# Study questions: a nanobody against a response regulatory domain

The target is a response regulatory domain-containing protein from Chloroflexota, possibly one domain of a longer chain: MNLTFITNHKGEAEPLKANTMAKILFIDDDTHTLSLMEQIALILGHSAILCPTAKDAMRMALETLPDLIMLDIHMQELNGFDVVKHLRNDEITMKTPIIILSASEPDFETEKAISVGADGFLPKPLTIRDLETVVAKFNI

The starting nanobody, numbered like the target by simple count along the chain: QVQLQESGGGLVQPGGSLRLSCAASGTIIENQNMGWYRQAPGKERELVASISIFDVTRYAESVEGRFTISRDNVKNTLYLQMNSLKPEDTAMYYCRDYNSNSWGQGTQVTVSS

Backbone model:
């Protein structure tokens, strides 16, 4: 955790904000997409954990204890719905914010994943502003 | 405890407009992912539009450009503005809160020539 200070309008020192390095688990079977999302996280001062297969998602979440999970809904081996269900059924991961990354086209799997505990969705490709918004929304 | 009540349906001529409302209680819709579905007689219920907690909206191909999902967080109400209505839009329309998996009772929209 990094803390910085500024002088407010009354001349008093106050923290600008707590600069917290968040640990973000990215789950997507496209390694080029994972690399780009890693770069976005690093630009914002966060660390990225890259999970290229859905079958490893639960293990990596338990091993790394991320502050945020960003999950592609459509992966070749398992869909993101099953990953969300597993994460929500474990007391260690059940409260971790989960954001679905999906194509701009409507799809049933994104809404189904939210119905079982995902917290929201954003379109691919992820942007710097998108990640800032998620971090702010969940106070990460 | 989450309750959703749709209103604003009715009979309209092709090319007309309607605005559906979904009043929510027992939840704060600003923090919910919400959607509109419809079911025509003899058909399965289908997703029409959705809105995420980040205000990202998505639309079924059949309604894109004609329908707009929105919400008023002060009134705790979800909306569906339906323009350029067609007979194929005739259905019972349902509001859904995805996070609680709650549904409203529906409001009928009938587009007849």
């Amino acid at each position: 955790m990094n803390l910085t200070f500024i002088t407010n309008h009354k001349g008093e020192a106050e923290p600008l904000k707590a600069n917290t390095m968040a640990k973000i688990l990215f789950i997507d079977d496209d390694t080029h997409t994972l690399s780009l999302m890693e770069q976005i996280a690093l630009i914002l001062g966060h660390s990225a954990i890259l999970c290229p297969t859905a079958k490893d998602a639960m293990r990596m979440a338990l091993e790394t204890l991320p502050d945020l999970i960003m999950l592609d809904i459509h992966m070749q081996e398992l869909n993101g719905f099953d990953v969300v269900k597993h994460l929500r059924n474990d007391e260690i991961t059940m409260k971790t914010p989960i954001i679905i990354l999906s194509a701009s086209e409507p799809d049933f799997e994104t809404e189904k994943a939210i119905s079982v505990g995902a917290d929201g969705f954003l379109p691919k490709p992820l942007t710097i502003r998108d990640l800032e918004t998620v971090v702010a929304k969940f106070n990460i | 405890q989450v309750q959703l009540q749709e209103s604003g349906g009715g009979l309209v001529q092709p090319g007309g407009s309607l605005r559906l409302s979904c009043a929510a209680s027992g939840t704060i819709i600003e923090n919910q992912n919400m959607g509109w579905y419809r079911q025509a007689p003899g058909k399965e219920r289908e997703l029409v539009a959705s809105i995420s907690i980040f205000d990202v909206t998505r639309y079924a191909e059949s309604v894109e450009g004609r329908f707009t999902i929105s919400r008023d967080n002060v009134k705790n109400t979800l909306y569906l503005q339906m323009n350029s209505l067609k007979p194929e839009d005739t259905a019972m329309y349902y509001c859904r809160d995805y996070n609680s998996n709650s549904w409203g009772q529906g409001t009928q929209v009938t587009v007849s020539s």

Every structure and outcome below is the computed output of a structure prediction model, and none has been tested at the bench.

1. Does the Tyr98Phe variant retain less predicted affinity for the target than the parent sequence, here the starting nanobody? No, it is predicted to hold more, and it becomes the new parent sequence. Residue 98 lies in the third CDR loop, where both the old tyrosine and the new phenylalanine rest against Glu111 and Ile114 on a target helix. Around it, the binder's Arg96 gains a salt bridge with Glu111, Tyr37 gains a hydrogen bond to the same residue, and Asn33 now touches Phe121. In exchange, Ser50 and Arg58 each lose a hydrogen bond, and Leu47 loses its contact with Glu111. The likely lesson is that the aromatic ring matters more here than the hydroxyl.

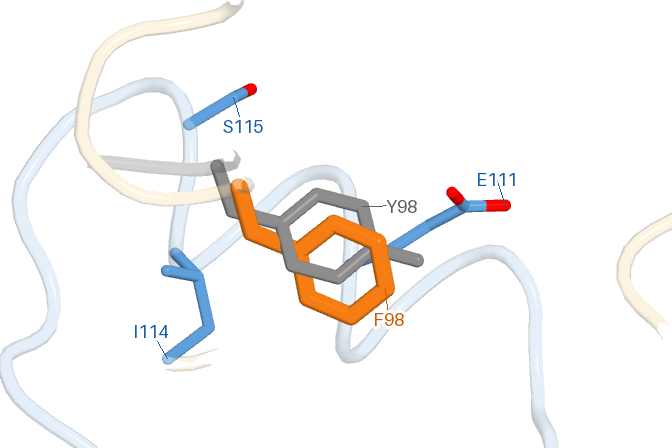
Close-up of Tyr98Phe, with the old side chain in gray, the new one in orange and target residues Glu111, Ile114 and Ser115 in blue. Here and below, any dashes link polar atoms that lie close in one sampled model; the text counts only contacts that most of the models share.

2. Describe the change in predicted affinity resulting from Ser52Val, Phe54Trp and Phe98Ser together. Predicted affinity falls a long way, so the parent sequence stays. In the parent, Ser52 in the second CDR loop hydrogen-bonds through its side chain to the backbone of Phe121. Phe54, in the same loop, fills a greasy hollow formed by Ile99, Leu122, Val134 and their neighbours, and Phe98 covers Glu111 and Ile114. With all three changed, the model no longer places the binder with confidence. Nothing here shows which mutation does the harm.

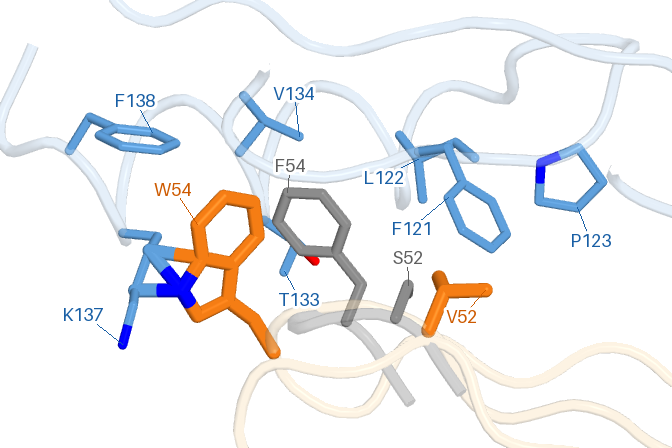
Close-up of Phe54Trp and Ser52Val, with target residues Phe121, Leu122, Pro123, Thr133, Val134, Lys137 and Phe138.

3. Would ordering Arg96His give me a better binder than I have now? No, a worse binder is predicted, and the parent sequence is kept. Arg96, in the third CDR loop, forms a salt bridge with the target's Glu111. Histidine still touches Glu111 and hydrogen-bonds to it, but the salt bridge is gone. Elsewhere, the binder's Asn31 loses a hydrogen bond to Lys137, and Phe54 loses its contact with Phe121. A plausible reason is that histidine, mostly uncharged at neutral pH, is a weaker partner for an acidic residue than arginine.

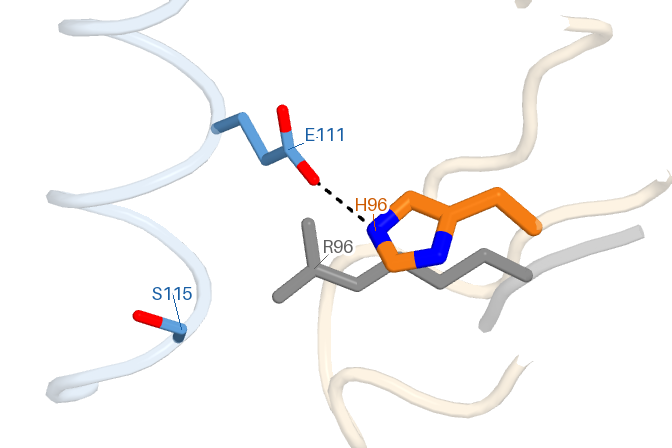
Close-up of Arg96His, with target residues Glu111 and Ser115.

4. Does the Phe54Ile variant retain less predicted affinity for the target than the parent sequence? Yes, it is predicted to retain far less, and the mutation is dropped. Isoleucine still reaches Leu122, Thr133, Val134 and Lys137, but it gives up the phenylalanine's contacts with Ile99, Gly120 and Phe121. Nearby, Ser52 loses its hydrogen bond to the backbone of Phe121, and Ile53 no longer touches Gly120. One new backbone hydrogen bond, from the binder's Glu61 to Glu105, does not make up for this. Isoleucine is probably too small to fill the space that the ring occupies.

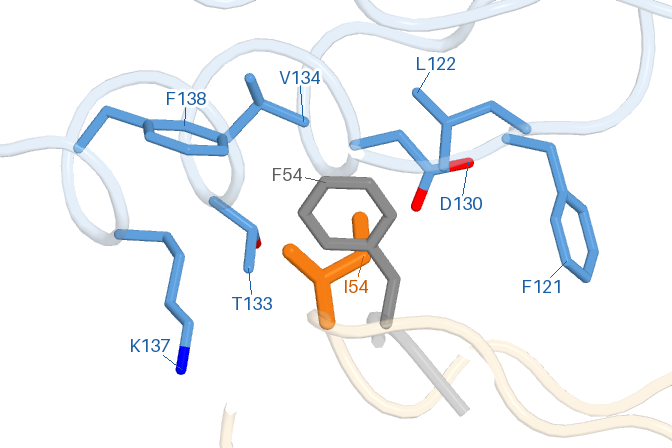
Close-up of Phe54Ile, with target residues Phe121, Leu122, Asp130, Thr133, Val134, Lys137 and Phe138.

5. Describe the change in predicted affinity resulting from Asn33Lys. Predicted affinity falls sharply, and the parent sequence stands. Asn33, in the first CDR loop, touches Ile114 and Phe121, and its side chain hydrogen-bonds to the backbone of Asp119. With lysine there, the model finds no placement it trusts. A longer, charged side chain probably sits poorly against the two greasy residues that asparagine touches.

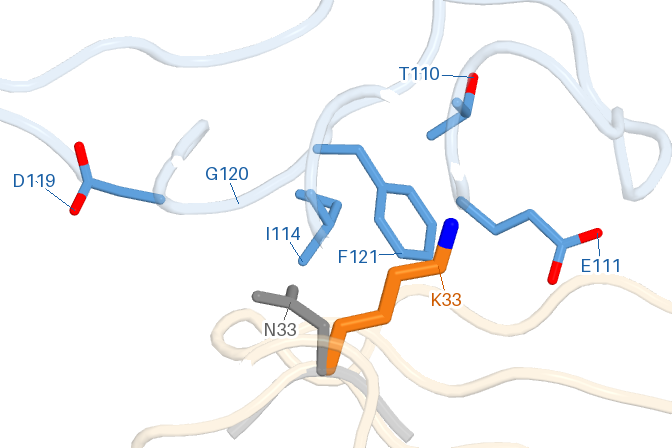
Close-up of Asn33Lys, the variant laid onto the parent's pose, with target residues Thr110, Glu111, Ile114, Asp119, Gly120 and Phe121.

6. Would ordering Ser52Ile give me a better binder than I have now? No, a much worse binder is expected, and serine stays. Ser52 is a small residue lying against Phe121, with a hydrogen bond to that residue's backbone. Isoleucine cannot form this bond with its side chain, and the predicted binding position becomes unreliable. The added bulk may also be unwelcome where serine fits closely.

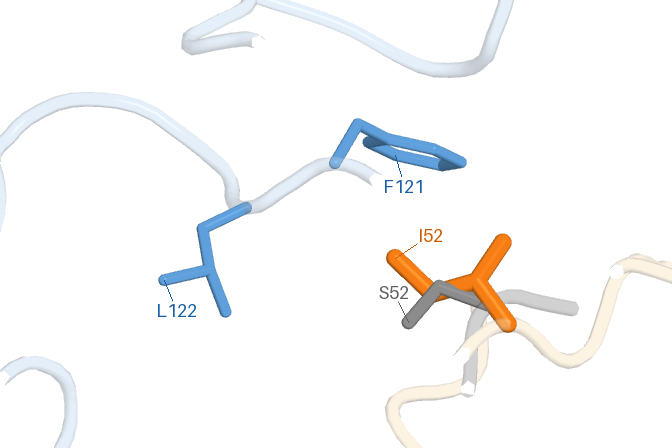
Close-up of Ser52Ile, with target residues Phe121 and Leu122.

7. Does the Ile53Phe variant retain less predicted affinity for the target than the parent sequence? Yes, far less by prediction, so isoleucine is retained. Ile53, in the second CDR loop, rests on Gly120, Lys137 and Phe138 of the target. Once phenylalanine replaces it, those contacts can no longer be modelled with confidence. Both side chains are greasy, so the likelier problem is size: the ring may be too large for this spot.

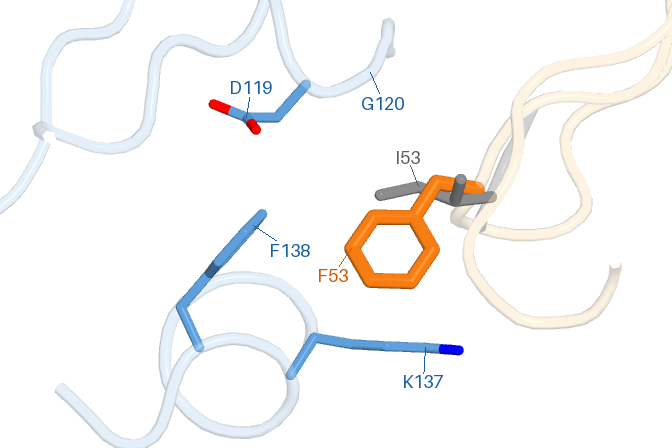
Close-up of Ile53Phe, with target residues Asp119, Gly120, Lys137 and Phe138.

8. Describe the change in predicted affinity resulting from Asn31Glu, Asn33His and Ser52Ala together. Predicted affinity drops heavily, and the parent sequence is unchanged. Three polar contacts are at stake: Asn31 hydrogen-bonds to Lys137, Asn33 to the backbone of Asp119, and Ser52 to the backbone of Phe121. In the variant, none of the three positions has a dependable pose. Because the mutations come as a set, the loss cannot be pinned on any one of them.

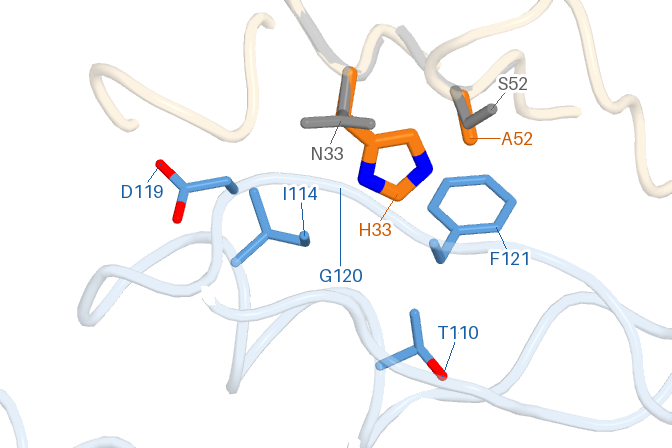
Close-up of Asn33His and Ser52Ala, the variant laid onto the parent's pose, with target residues Thr110, Ile114, Asp119, Gly120 and Phe121.

9. Would ordering Phe54Gly give me a better binder than I have now? No, a far worse binder is predicted, and phenylalanine remains. Its ring touches seven target residues, from Ile99 on a strand to Lys137 on a helix. Glycine has no side chain to offer any of them, and the model loses its confident placement. The simplest reading is that an empty hollow is left where the ring was.

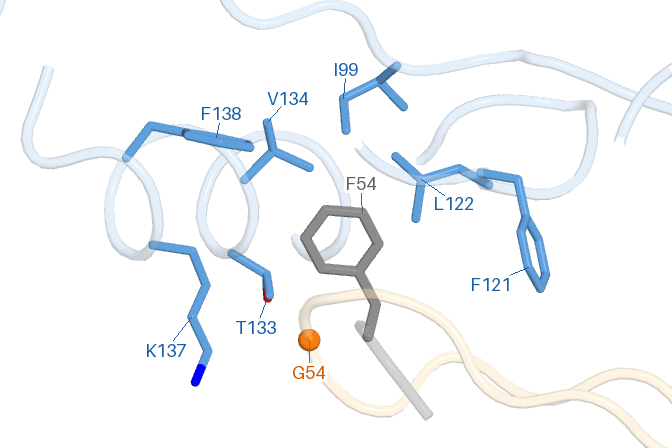
Close-up of Phe54Gly, with target residues Ile99, Phe121, Leu122, Thr133, Val134, Lys137 and Phe138.

10. Does the Ile53Val variant retain less predicted affinity for the target than the parent sequence? No, it is predicted to retain about the same, and with no gain to bank, the parent sequence keeps its isoleucine. Valine only grazes Asp119, Gly120 and Lys137, and the contact with Phe138 disappears. Valine is just slightly smaller and equally greasy, which may be why this trimming costs so little.

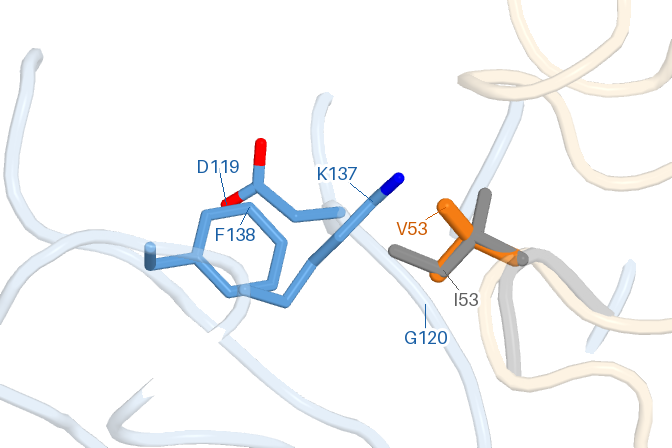
Close-up of Ile53Val, with target residues Asp119, Gly120, Lys137 and Phe138.

11. Describe the change in predicted affinity resulting from Arg58Lys, Arg96Ile and Phe98Tyr together. Predicted affinity rises by a large margin, and all three mutations enter the parent sequence. Lys58, in the second CDR loop, keeps arginine's hydrogen bonds to Ser102 and the backbone of Ala103, and adds a contact with Pro123. Ile96 swaps the salt bridge with Glu111 for simple contact. Tyr98, restoring the starting residue, now also touches Phe121, and its backbone pairs with that of Ser115. Further out, the binder's Arg45 and Leu47 reach Phe108. Some contacts are lost, including the hydrogen bonds from Asn31 to Lys137 and from Tyr37 to Glu111. The gain belongs to the set, since no mutation is tested alone.

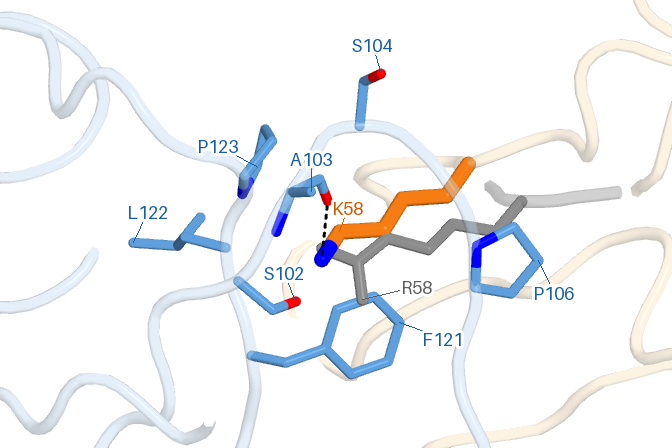
Close-up of Arg58Lys, with target residues Ser102, Ala103, Ser104, Pro106, Phe121, Leu122 and Pro123.

12. Would ordering Ile96Tyr give me a better binder than I have now? No, a much worse binder is expected, and the new isoleucine stays. In the parent, Ile96 touches only Glu111, yet putting tyrosine there leaves the model without a confident pose. That single contact does not explain so large a loss. A bulky, rigid ring may simply be hard to accommodate at this point in the loop.

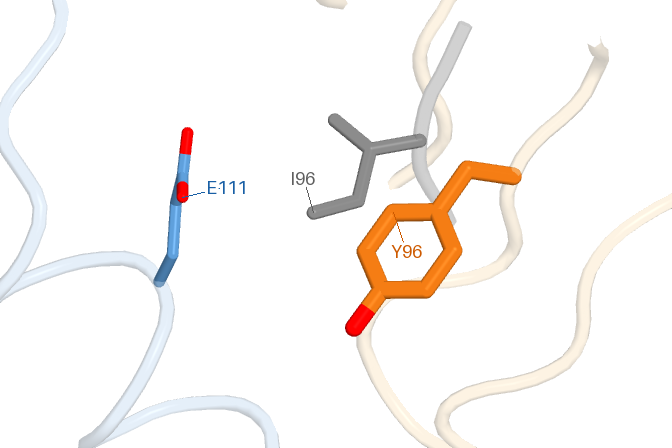
Close-up of Ile96Tyr, with target residue Glu111.

13. Does the variant carrying Ser52Asn, Val56Pro and Ile96Val retain less predicted affinity for the target than the parent sequence? Yes, it is predicted to retain far less, and none of the three is adopted. In the parent, Ser52 lies on Phe121, Val56 on Leu122 and Pro123, and Ile96 on Glu111. All three positions lose their reliable placement. Proline can stiffen or bend a loop, but its share of the damage cannot be separated from the others'.

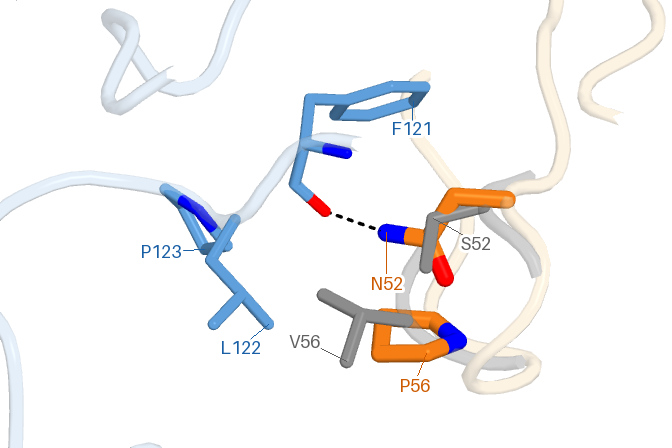
Close-up of Ser52Asn and Val56Pro, with target residues Phe121, Leu122 and Pro123.

14. Describe the change in predicted affinity resulting from Asn33Ser. Predicted affinity falls steeply, and asparagine is kept. It still touches Ile114 and Phe121 and hydrogen-bonds to the backbone of Asp119. Serine is polar too, but the model cannot settle on a pose for it. Its shorter side chain probably cannot span the same distance.

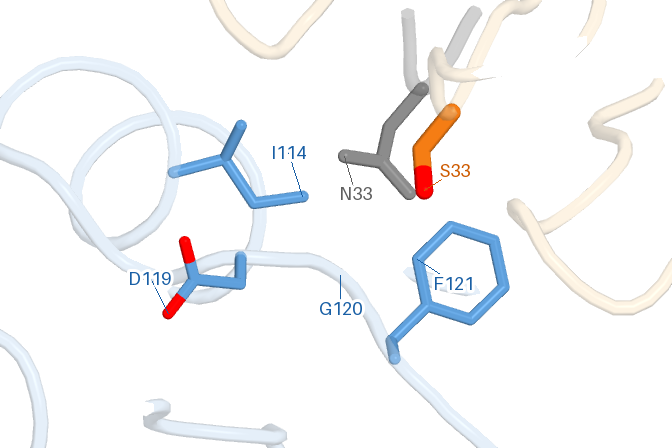
Close-up of Asn33Ser, with target residues Ile114, Asp119, Gly120 and Phe121.

15. Would ordering Ser52Asn, Phe54Leu and Lys58Ala together give me a better binder than I have now? No, a far worse binder is predicted, and the parent sequence holds. The set replaces small Ser52 on Phe121, the ring of Phe54 in its hollow, and Lys58 with its hydrogen bonds to Ser102 and the backbone of Ala103. Alanine cannot make those bonds with its side chain, and leucine lacks the ring. Even so, the trio fails as a whole, and the blame stays shared.

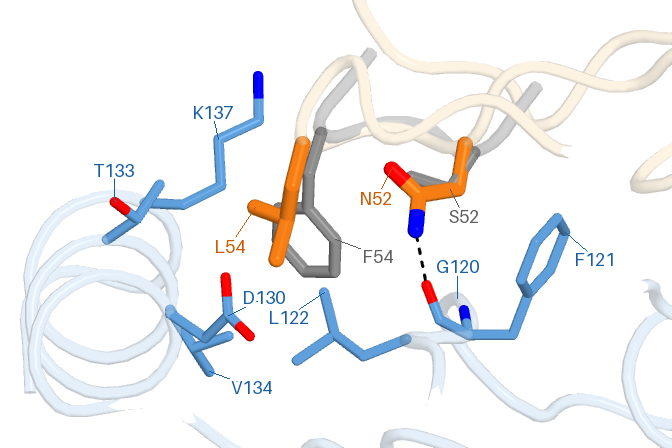
Close-up of Phe54Leu and Ser52Asn, with target residues Gly120, Phe121, Leu122, Asp130, Thr133, Val134 and Lys137.

16. Does the variant carrying Phe54Leu, Tyr98Trp and Asn99Glu retain less predicted affinity for the target than the parent sequence? Yes, far less by prediction, and the parent sequence is again unchanged. Phe54 fills its hollow, Tyr98 touches Glu111, Ile114 and Phe121, and Asn99 sits against Ile114. No confident pose survives at any of these positions. Glutamate would put a negative charge beside a greasy residue, but its effect cannot be told apart from the other two.

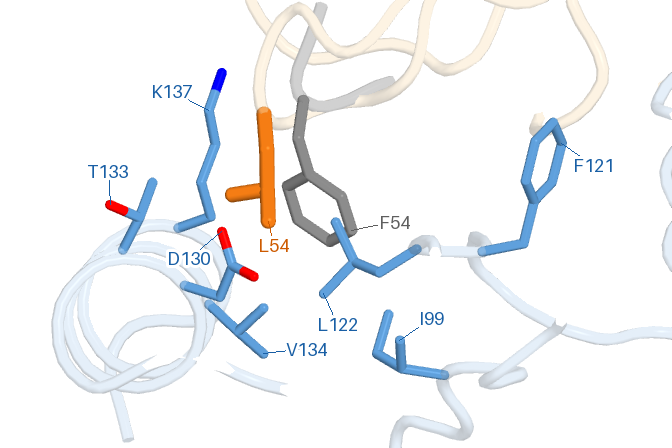
Close-up of Phe54Leu, with target residues Ile99, Phe121, Leu122, Asp130, Thr133, Val134 and Lys137.

The best predicted design is the parent sequence set in question 11. Tyrosine is back at position 98, so it differs from the starting nanobody only by Arg58Lys and Arg96Ile: QVQLQESGGGLVQPGGSLRLSCAASGTIIENQNMGWYRQAPGKERELVASISIFDVTKYAESVEGRFTISRDNVKNTLYLQMNSLKPEDTAMYYCIDYNSNSWGQGTQVTVSS

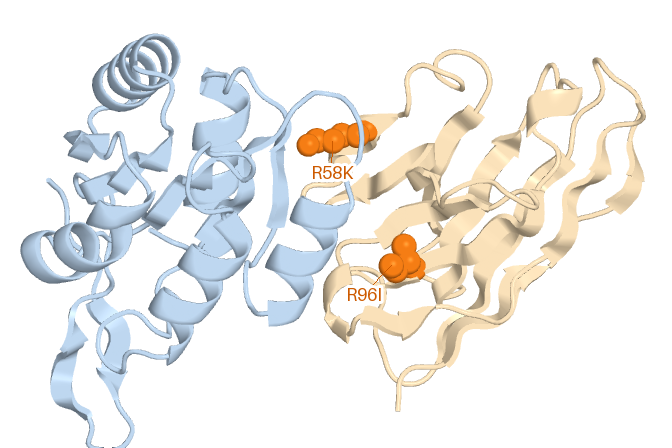
The whole final complex, with the target in pale blue, the binder in pale orange and the side chains that differ from the start as orange spheres.

What does this target want from a binder? The predictions favor a large aromatic side chain at position 54, filling the hollow between Ile99, Leu122, Thr133, Val134 and Lys137. Isoleucine and glycine each fail there alone, while leucine and tryptophan fail only in company. Position 53 wants a mid-sized greasy residue: isoleucine and valine are predicted to be equivalent, and phenylalanine is too much.

Asparagine at position 33 looks hard to replace, since lysine and serine each fail alone. Position 52 favors small serine against Phe121. Isoleucine fails there alone, while valine, alanine and asparagine are seen only in failing sets.

Position 98 suits phenylalanine or tyrosine over Glu111 and Ile114, and which is better may depend on its neighbours. At position 96, histidine is worse than arginine, and tyrosine is far worse than isoleucine. Isoleucine itself arrived in a successful set, so its own merit is unproven. The same doubt covers lysine at position 58, although a long, positively charged side chain makes sense near the target's Glu105 and Asp107.

The predictions therefore advise against shrinking the ring at 54, adding bulk at 52 or 53, and replacing the asparagine at 33.